Target, a bacterial DUF5615 domain-containing protein: MQFLLDSCISSFAVRDLRSANYNALWIPEGGEDPGDEVIMRRALDENLILVTADKDFGELIFIYNKPHPAIIRLVDIPAKDQGKILLRLIEKHKDILEKKVIITVDRYRVRIRINE

Starting antibody Fv: VH: EVQLQQSGPELVQPGASVKISCKTSGYTSTYYAIHWVKQSHGKSLEWIGGINTSTGKTSYKQSFKDKATLTVDKSSSTAYMELNSLTSEDSAVYYCATGGFQYWGQGTLVTVSA VL: DILLTQSPAILSVSPGERVSFSCRASQSVENILHWFQQRINGSPRLLIEYADLLQSGIPSRFSGSGSGTDFTLTINSVESEDIADYYCQQSGSFSTTFGSGTKLEIK

This is the structural model for those sequences.
């Protein structure tokens, strides 16, 4: 199980995931942000779970008219809390993250959509 | 195992140009960044710039924007750095690195002498 | 550009001693501070990522600490193979910078 964290996810989340022995790739480590379409294609090609805070991510799915990776969206989560929330989410929902799922997390709830 | 193999040492005259290669093997991703780092004798490491091998986008330290040009040949998994208008201050070992500086080449010595 | 100041320039210690390397950033880099070892005639080797995350294959006698502007690399019992130069590095979204380095010598 490997993760791709986009540039809006904090470096604290990167550290927390790697400290817990998860394979986490962070877009800023690759230099200039290549844009959402390139990030989505990389996650698909390399079977990575995409982690983002981008509100417009739903539009990318419609635009591509193609399969999408498993996706975790963090909405309005403070930078230092992102890692903790991700670790709890992964532990609780490990089995469904192998599917084309979209999980959205905000301050109040976790929403899960399984796309066939 | 990821490996970065750099081209061999260069002895060049002032005012000339040199092009250093860095070949990546063993990396599973088709898109990654190659960073270039300068180390003058007895001095610290200095970041020159980086290139994303998938998109070809570059980023440079301001002081190197007119000195270095970074390119990539995707078909051979080889990144290049060209240094122009060489002076004795450009004499150094030059490294390439990838995986966020986790993997380093062996270094390429460039010596600029009249 | 973010300036990284390492101190001291030279550490001279006996085998088995505990040694600490200091790195100070001119402005906060949060936890985006990494440590490298470079032996004579060798390429740099990543020891620590994100202030305190020890890399695979690095001996457990190495550790890192700090956040913001003040960072420390520690070797809790120095061995002869640890003779090297040590560098800190920041690589945030602004730029990548290396510190001036600290040379470790064994008496």
């Amino acid at each position: 199980m490997q993760f791709l964290l986009d540039s809006c996810i904090s470096s604290f989340a990167v550290r927390d995931l790697r400290s817990a022995n998860y394979n986490a790739l962070w877009i800023p480590e690759g230099g200039e942000d290549p844009g959402d379409e390139v990030i989505m294609r990389r996650a698909l090609d390399e079977n990575l779970i995409l982690v983002t805070a981008d509100k417009d991510f739903g539009e990318l799915i419609f635009i591509y008219n193609k399969p999408h990776p498993a996706i975790i969206r963090l909405v309005d989560i403070p930078a230092k809390d992102q890692g903790k929330i991700l670790l709890r989410l992964i532990e609780k929902h490990k089995d469904i993250l192998e599917k084309k799922v979209i999980i959205t997390v905000d301050r109040y709830r976790v929403r899960i959509r399984i796309n066939e | 195992e990821v490996q970065l193999q750099q081209s061999g040492p260069e002895l060049v005259q002032p005012g000339a140009s040199v092009k250093i290669s860095c070949k990546t093997s063993g990396y599973t991703s088709t898109y990654y960044a190659i960073h270039w780092v300068k180390q003058s004798h007895g001095k610290s490491l200095e970041w020159i710039g980086g290139i994303n091998t998938s998109t070809g986008k570059t980023s440079y330290k301001q002081s190197f924007k007119d000195k270095a040009t970074l390119t990539v040949d995707k078909s051979s998994s080889t990144a290049y750095m060209e240094l122009n208008s060489l002076t004795s201050e450009d004499s150094a070992v030059y490294y390439c690195a990838t995986g966020g500086f986790q993997y380093w080449g062996q270094g390429t010595l460039v010596t600029v002498s009249a | 550009d973010i300036l990284l100041t390492q101190s001291p320039a030279i550490l001279s210690v006996s085998p088995g001693e505990r040694v600490s390397f200091s790195c100070r950033a001119s402005q906060s880099v949060e936890n985006i501070l990494h440590w490298f070892q470079q032996r004579i005639n060798g390429s740099p080797r990543l020891l620590i990522e994100y202030a305190d995350l020890l890399q695979s294959g690095i001996p457990s006698r190495f550790s890192g600490s700090g956040s913001g502007t003040d960072f420390t690399l520690t070797i809790n019992s120095v061995e002869s193979e640890d003779i090297a130069d040590y560098y800190c590095q920041q690589s945030g979204s602004f730029s990548t910078t290396f510190g001036s380095g600290t040379k470790l010598e064994i008496k």

The site on the target includes helical residues Ser11, Phe12, Val14, Arg15, Arg18, Ser19, Glu29, Gly30, Arg42 and Glu46, strand residues Leu25 and Trp26, and loop residues Gly31 and Glu32. Initially, the antibody's light chain covers the patch around Ser11 to Ser19 and Trp26, while its heavy chain meets Gly30, Arg42 and Glu46. Numbering is sequential along each chain, without an antibody numbering scheme. All structures and binding effects here are computed predictions, not experimental measurements.

## Round 1

With heavy-chain Tyr31Leu + light-chain Asn31Lys + Leu53Ile, the design ranks far worse than the start. No reliable placement emerges, so new contacts cannot be read. Originally, Tyr31 rests against target Arg42, Asn31 hydrogen-bonds to target Ser11, and Leu53 lies against target Arg18 and Ser19. Any of the replacements could be responsible.

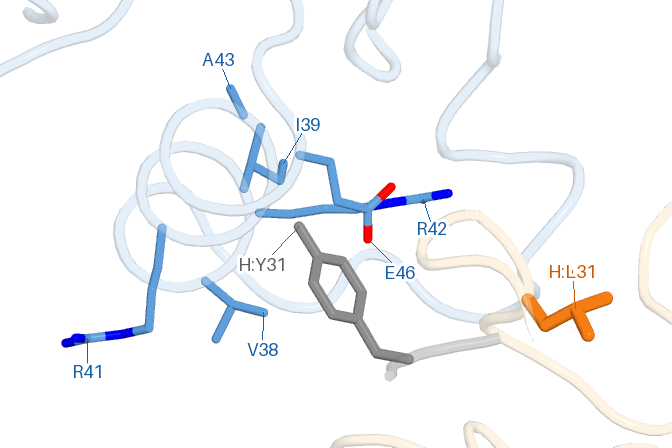
Heavy-chain Tyr31Leu overlaid on the earlier pose near target Arg42 and Glu46, with the old side chain gray, the new one orange and target residues blue. These views use one predicted model apiece and draw its polar contacts as dashes; the text goes by what most predictions agree on, which may be fewer bonds.

## Round 2

Heavy-chain Ser29Thr + light-chain Asn31Phe + Ile32Ala is predicted to bind far more weakly than the start. The model cannot settle on a complex. Phenylalanine cannot reproduce Asn31's hydrogen bond to target Ser11, and alanine offers less surface than Ile32 to target Ser11 and Trp26. Threonine retains the hydroxyl that Ser29 presents to target Glu46.

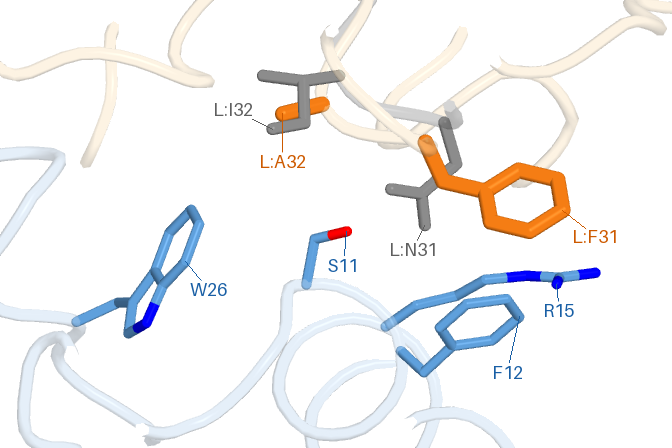
Light-chain Asn31Phe + Ile32Ala beside target Ser11, Phe12, Arg15 and Trp26.

## Round 3

Heavy-chain Ser29Glu + Tyr31Pro + His35Asn + light-chain Tyr50Thr also ranks far worse, and its position on the target is uncertain. Light-chain Tyr50 normally spreads across target Ser11, Val14, Arg15 and Trp26 and hydrogen-bonds to Glu29, a span probably too wide for threonine. The new heavy-chain glutamate might also repel target Glu46.

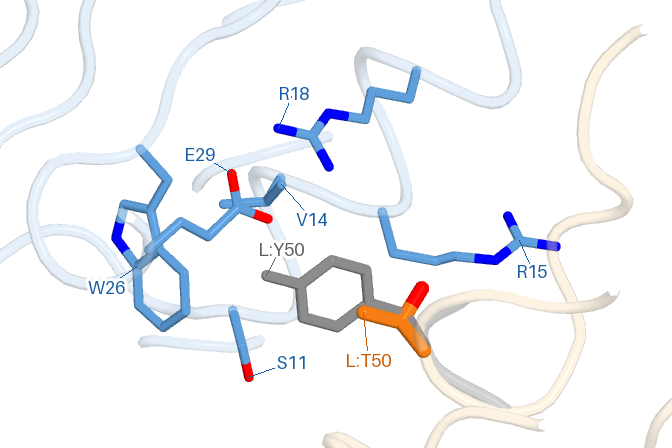
Light-chain Tyr50Thr overlaid on the earlier pose, among target Val14, Arg15, Trp26 and Glu29.

## Round 4

Heavy-chain Gly100Ala alone improves the modelled interface. This CDR-H3 glycine has no persistent target contact, whereas alanine just grazes target Glu29. The methyl group may fill a small gap or restrict a flexible backbone, since so light a touch explains little by itself. This becomes the best design so far, and Ala100 is carried forward.

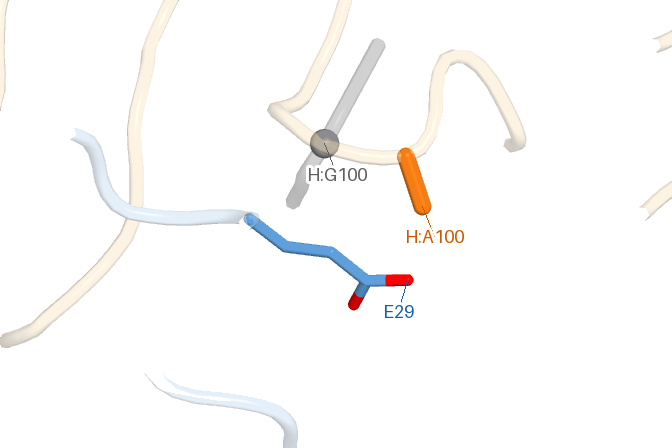
Heavy-chain Gly100Ala next to target Glu29.

## Round 5

Heavy-chain Tyr31Glu + light-chain Glu30Leu + Tyr50Trp + Asp52Glu is predicted to destabilize the complex greatly, leaving no dependable structure. In the best design so far, heavy-chain Tyr31 contacts target Ile27, Pro34 and Arg42. Light-chain Glu30 leans on target Phe12, and Asp52 forms a salt bridge with target Arg15. With all these and Tyr50 altered, the cause is unresolved.

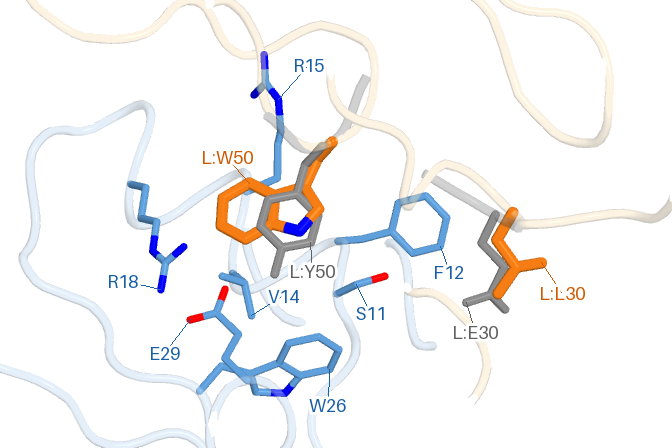
Light-chain Tyr50Trp + Glu30Leu overlaid on the earlier pose near target Phe12, Arg15 and Trp26.

## Round 6

Light-chain Ile32Tyr + Glu49Asp + Tyr50Leu + Asp52Asn ranks far below the best design so far. Again the placement is unreliable. Shortening Glu49 may strain its salt bridge to target Arg18, and neutral asparagine cannot preserve the one to target Arg15. The set also removes the ring at light-chain position 50 and adds bulk beside target Ser11.

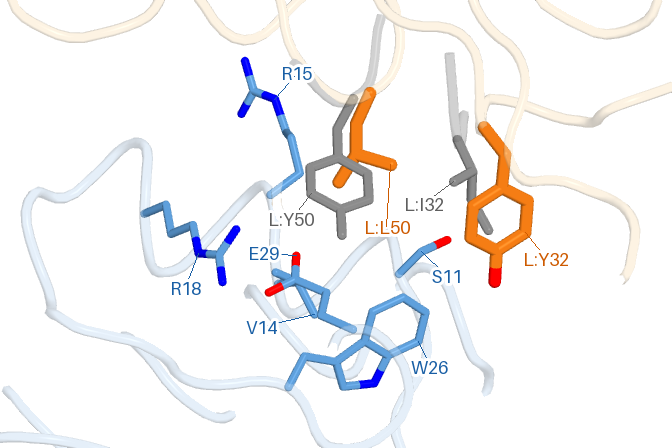
Light-chain Tyr50Leu + Ile32Tyr overlaid on the earlier pose near target Ser11, Arg15 and Trp26.

## Round 7

Heavy-chain Lys57Asn is predicted to bind much more weakly. The lysine lies along target Glu32 and forms a salt bridge with it. With asparagine, the antibody adopts a different pose, in which this residue hydrogen-bonds to target Asn21. As the only change, it suggests that lysine's reach and positive charge help hold the original orientation. Lys57 stays.

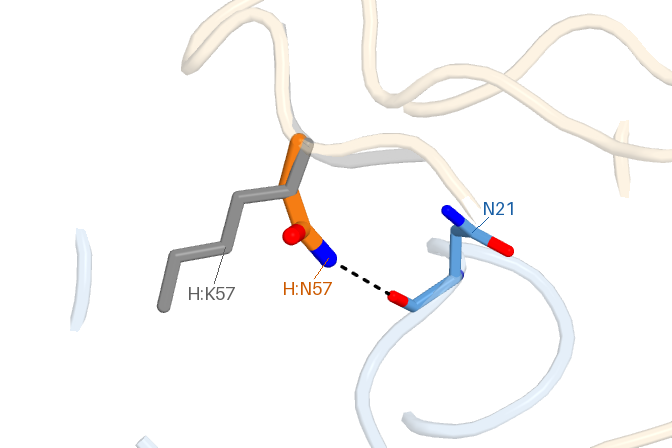
Heavy-chain Lys57Asn near target Asn21, with the earlier antibody overlaid on the new pose.

## Round 8

With heavy-chain Tyr31Glu + Ala100Arg + light-chain Asp52Ile, the modelled interface deteriorates sharply. Heavy-chain Glu31 keeps tyrosine's backbone hydrogen bond to target Arg42 but loses target Ile27 and Pro34. Arg100 reaches target Glu29 while bringing its positive charge close to target Arg18. Light-chain Ile52 touches target Arg15 without a salt bridge. These costs plausibly outweigh new hydrogen bonds from heavy-chain Thr30 to target Glu46.

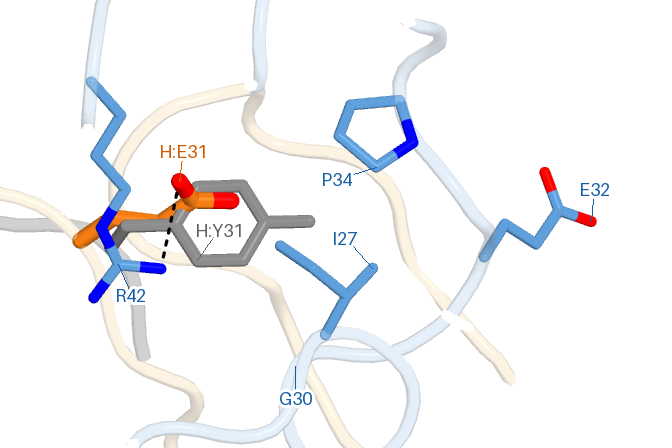
Heavy-chain Tyr31Glu with target Ile27, Pro34 and Arg42.

## Round 9

Light-chain Tyr50Trp, now on its own, ranks far worse than the best design so far. No trustworthy complex emerges. Tryptophan is still aromatic, but its larger ring system may not fit the space tyrosine occupies among target Ser11, Val14, Arg15 and Trp26. This change could be enough to account for round 5.

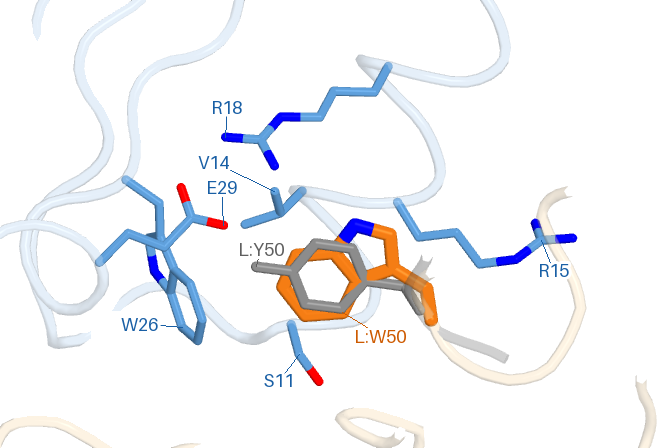
Light-chain Tyr50Trp overlooking target Ser11, Val14, Arg15 and Trp26.

## Round 10

Heavy-chain Ser29Phe + Gly99Ile + light-chain Ala51Thr is predicted to bind more weakly. Ser29's hydrogen bonds to target Arg42 and Glu46 disappear, and none of the new side chains holds a lasting target contact. Heavy-chain Tyr31 trades target Pro34 for Glu46, while heavy-chain Asn52 gains a hydrogen bond to the backbone of target Glu32. The contacts do not single out a cause.

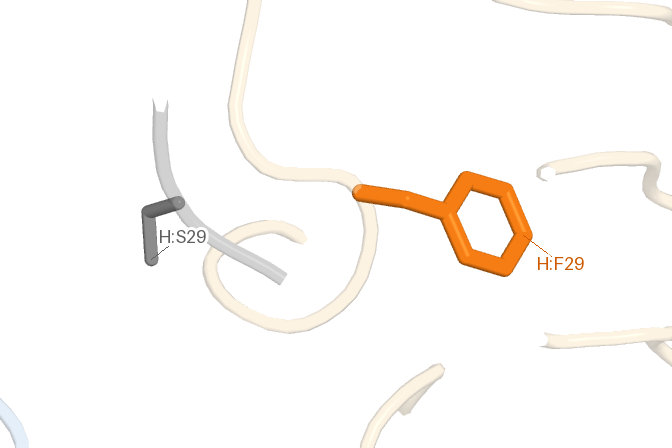
Heavy-chain Ser29Phe, with the earlier antibody overlaid on the new pose and no target residue near enough to draw.

## Round 11

Heavy-chain Ser29Asp + Gly99Thr + light-chain Ile32Val + Tyr50Phe ranks about level with the best design so far, which is retained. Light-chain Phe50 keeps tyrosine's packing and adds target Arg18, though the hydrogen bond to target Glu29 is gone. Val32 only brushes target Ser11 and Trp26. Heavy-chain Thr99 settles against target Glu29, and Asp29 loses serine's hydrogen bonds. Ring shape seems to matter more than the hydroxyl at light-chain position 50, although the other changes could be compensating.

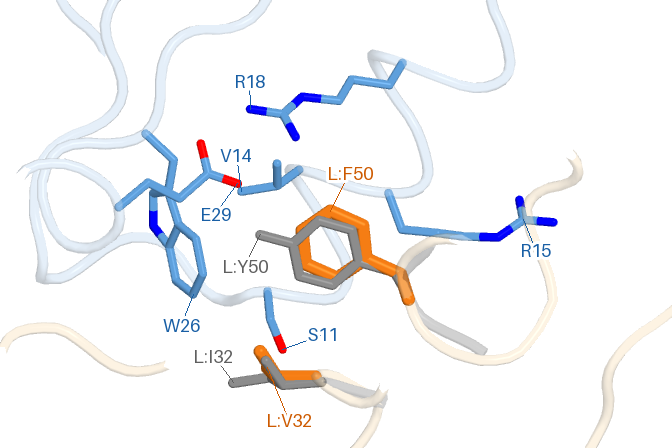
Light-chain Tyr50Phe + Ile32Val beside target Ser11, Arg18, Trp26 and Glu29.

## Round 12

Heavy-chain Asn52Ser + Gly99Asn + light-chain Tyr50Thr is predicted to destabilize the complex severely. The pose is unresolved. Serine may be too short to replace Asn52's hydrogen bond to the backbone of target Gly30. The result also fits a need for a ring at light-chain position 50, though threonine is never tested there alone.

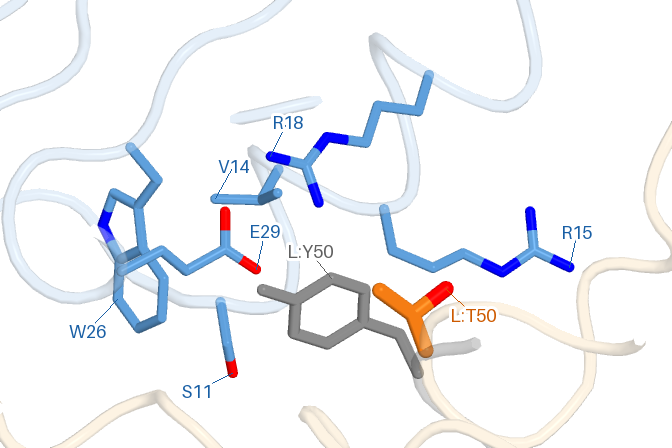
Light-chain Tyr50Thr with target Val14, Arg15, Trp26 and Glu29.

## Round 13

Heavy-chain Ser29Gly + Asn52Asp + light-chain Glu49Gln + Leu53Trp ranks far worse, with no credible docking arrangement. Glutamine removes a charge close to target Glu29, but also gives up the salt bridge to target Arg18. Tryptophan may crowd target Arg18 and Ser19, and the heavy-chain changes alter hydrogen-bonding side chains. Their shares cannot be separated.

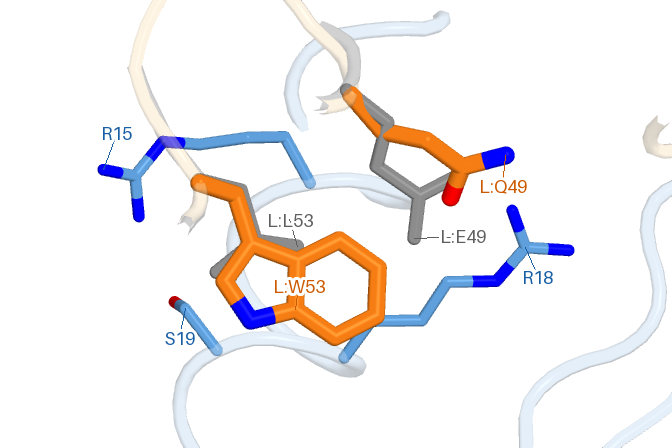
Light-chain Leu53Trp + Glu49Gln near target Arg15, Arg18 and Ser19.

## Round 14

Heavy-chain Gly99Ile + Gln102Arg + light-chain Ile32Arg + Gly92Leu is predicted to bind more tightly. Light-chain Arg32 keeps isoleucine's contact with target Ser11 and extends to Trp26, perhaps thanks to its length. Light-chain Phe94 gains target Gly30 and Gly31, while light-chain Glu30 loses target Phe12.

Heavy-chain Ile99 and light-chain Leu92 make no sustained target contact, so they may act through loop shape. Heavy-chain Arg102 approaches target Arg18, a potential repulsion. No single change can take the credit, and all are carried into the new best design so far.

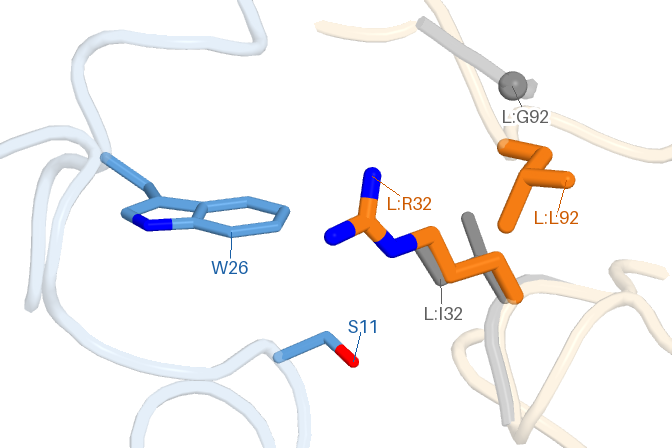
Light-chain Ile32Arg + Gly92Leu with target Ser11 and Trp26.

## Round 15

Light-chain Leu53Thr makes the modelled interface deteriorate greatly. Threonine still touches target Ser19 and even hydrogen-bonds to it, but no longer reaches target Arg18. Leucine's nonpolar cover over the arginine side chain appears to be worth more than the new hydrogen bond, which may merely replace one to water. Leu53 is kept.

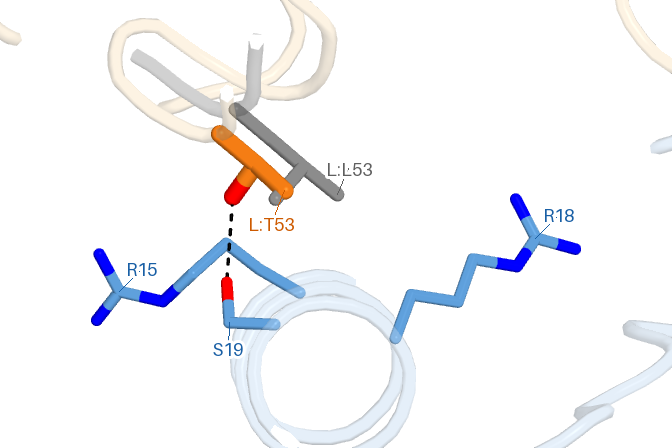
Light-chain Leu53Thr beside target Arg15, Arg18 and Ser19.

## Round 16

Heavy-chain Asn52Tyr + Thr53Pro + light-chain Ser95Arg is predicted to stabilize the complex. Heavy-chain Tyr52 lies against target Glu32, replacing asparagine's hydrogen bond to target Gly30. Pro53 and Arg95 have no regular target contact, though proline may stiffen CDR-H2.

Nearby contacts rearrange. Heavy-chain Tyr31 loses target Pro34 and takes over hydrogen bonding to target Glu46 from heavy-chain Ser29. Heavy-chain Tyr32 hydrogen-bonds to target Arg42 and replaces heavy-chain Ala33 in packing against target Gly30. The gain belongs to the set, which is kept whole.

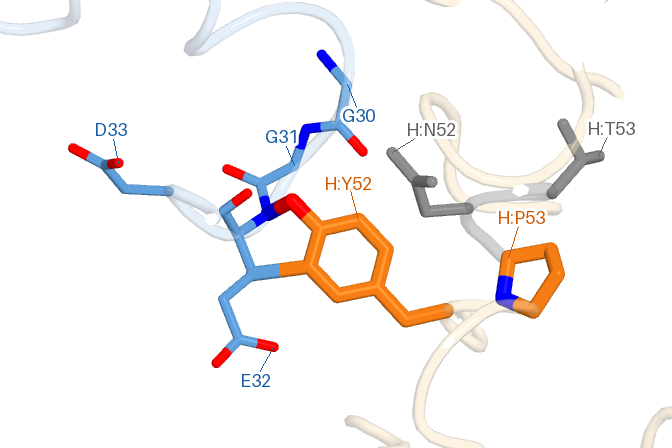
Heavy-chain Asn52Tyr + Thr53Pro near target Gly30, Gly31, Glu32 and Asp33.

## The final design

The best design overall comes from round 16: VH: EVQLQQSGPELVQPGASVKISCKTSGYTSTYYAIHWVKQSHGKSLEWIGGIYPSTGKTSYKQSFKDKATLTVDKSSSTAYMELNSLTSEDSAVYYCATIAFRYWGQGTLVTVSA VL: DILLTQSPAILSVSPGERVSFSCRASQSVENRLHWFQQRINGSPRLLIEYADLLQSGIPSRFSGSGSGTDFTLTINSVESEDIADYYCQQSLSFRTTFGSGTKLEIK

It combines the changes of rounds 4, 14 and 16 and ranks far better than the start, with a confidently modelled interface. Here heavy-chain Arg102 forms a salt bridge with target Glu29 while remaining near Arg18, and heavy-chain Ala33 shares a backbone hydrogen bond with target Gly30. Light-chain Glu30 again touches target Phe12.

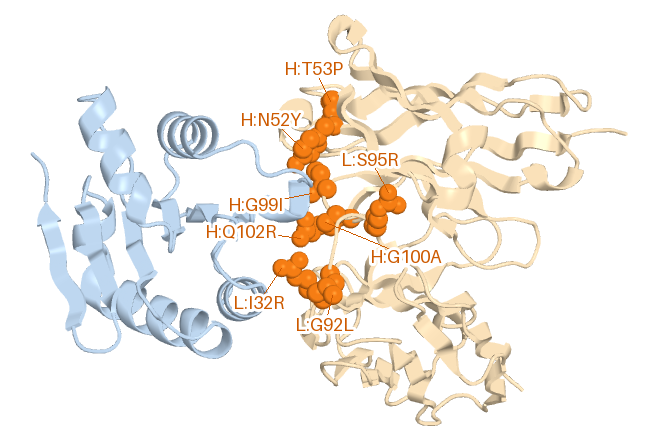
The final complex, with the target pale blue, the antibody pale orange and side chains that differ from the start as orange spheres.

## What this target wants

The predictions favor a tyrosine-sized ring at light-chain position 50, among target Ser11, Val14, Arg15 and Trp26. They also favor nonpolar leucine at light-chain 53 over target Arg18, a long positive side chain at heavy-chain 57 for target Glu32, and alanine over glycine at heavy-chain 100 beside target Glu29. Single changes support each preference.

Evidence from combined changes is less direct. It favors keeping acidic light-chain Glu49 and Asp52 opposite target Arg18 and Arg15, and polar light-chain Asn31 at target Ser11. The best model also places light-chain Arg32 against target Trp26, heavy-chain Tyr31 and Tyr32 around target Arg42 and Glu46, and heavy-chain Tyr52 against target Glu32.

The predictions most clearly disfavor tryptophan at light-chain 50, threonine at light-chain 53 and asparagine at heavy-chain 57. More tentatively, they argue against small or nonaromatic residues at light-chain 50, and against giving up the salt bridges to target Arg15 and Arg18.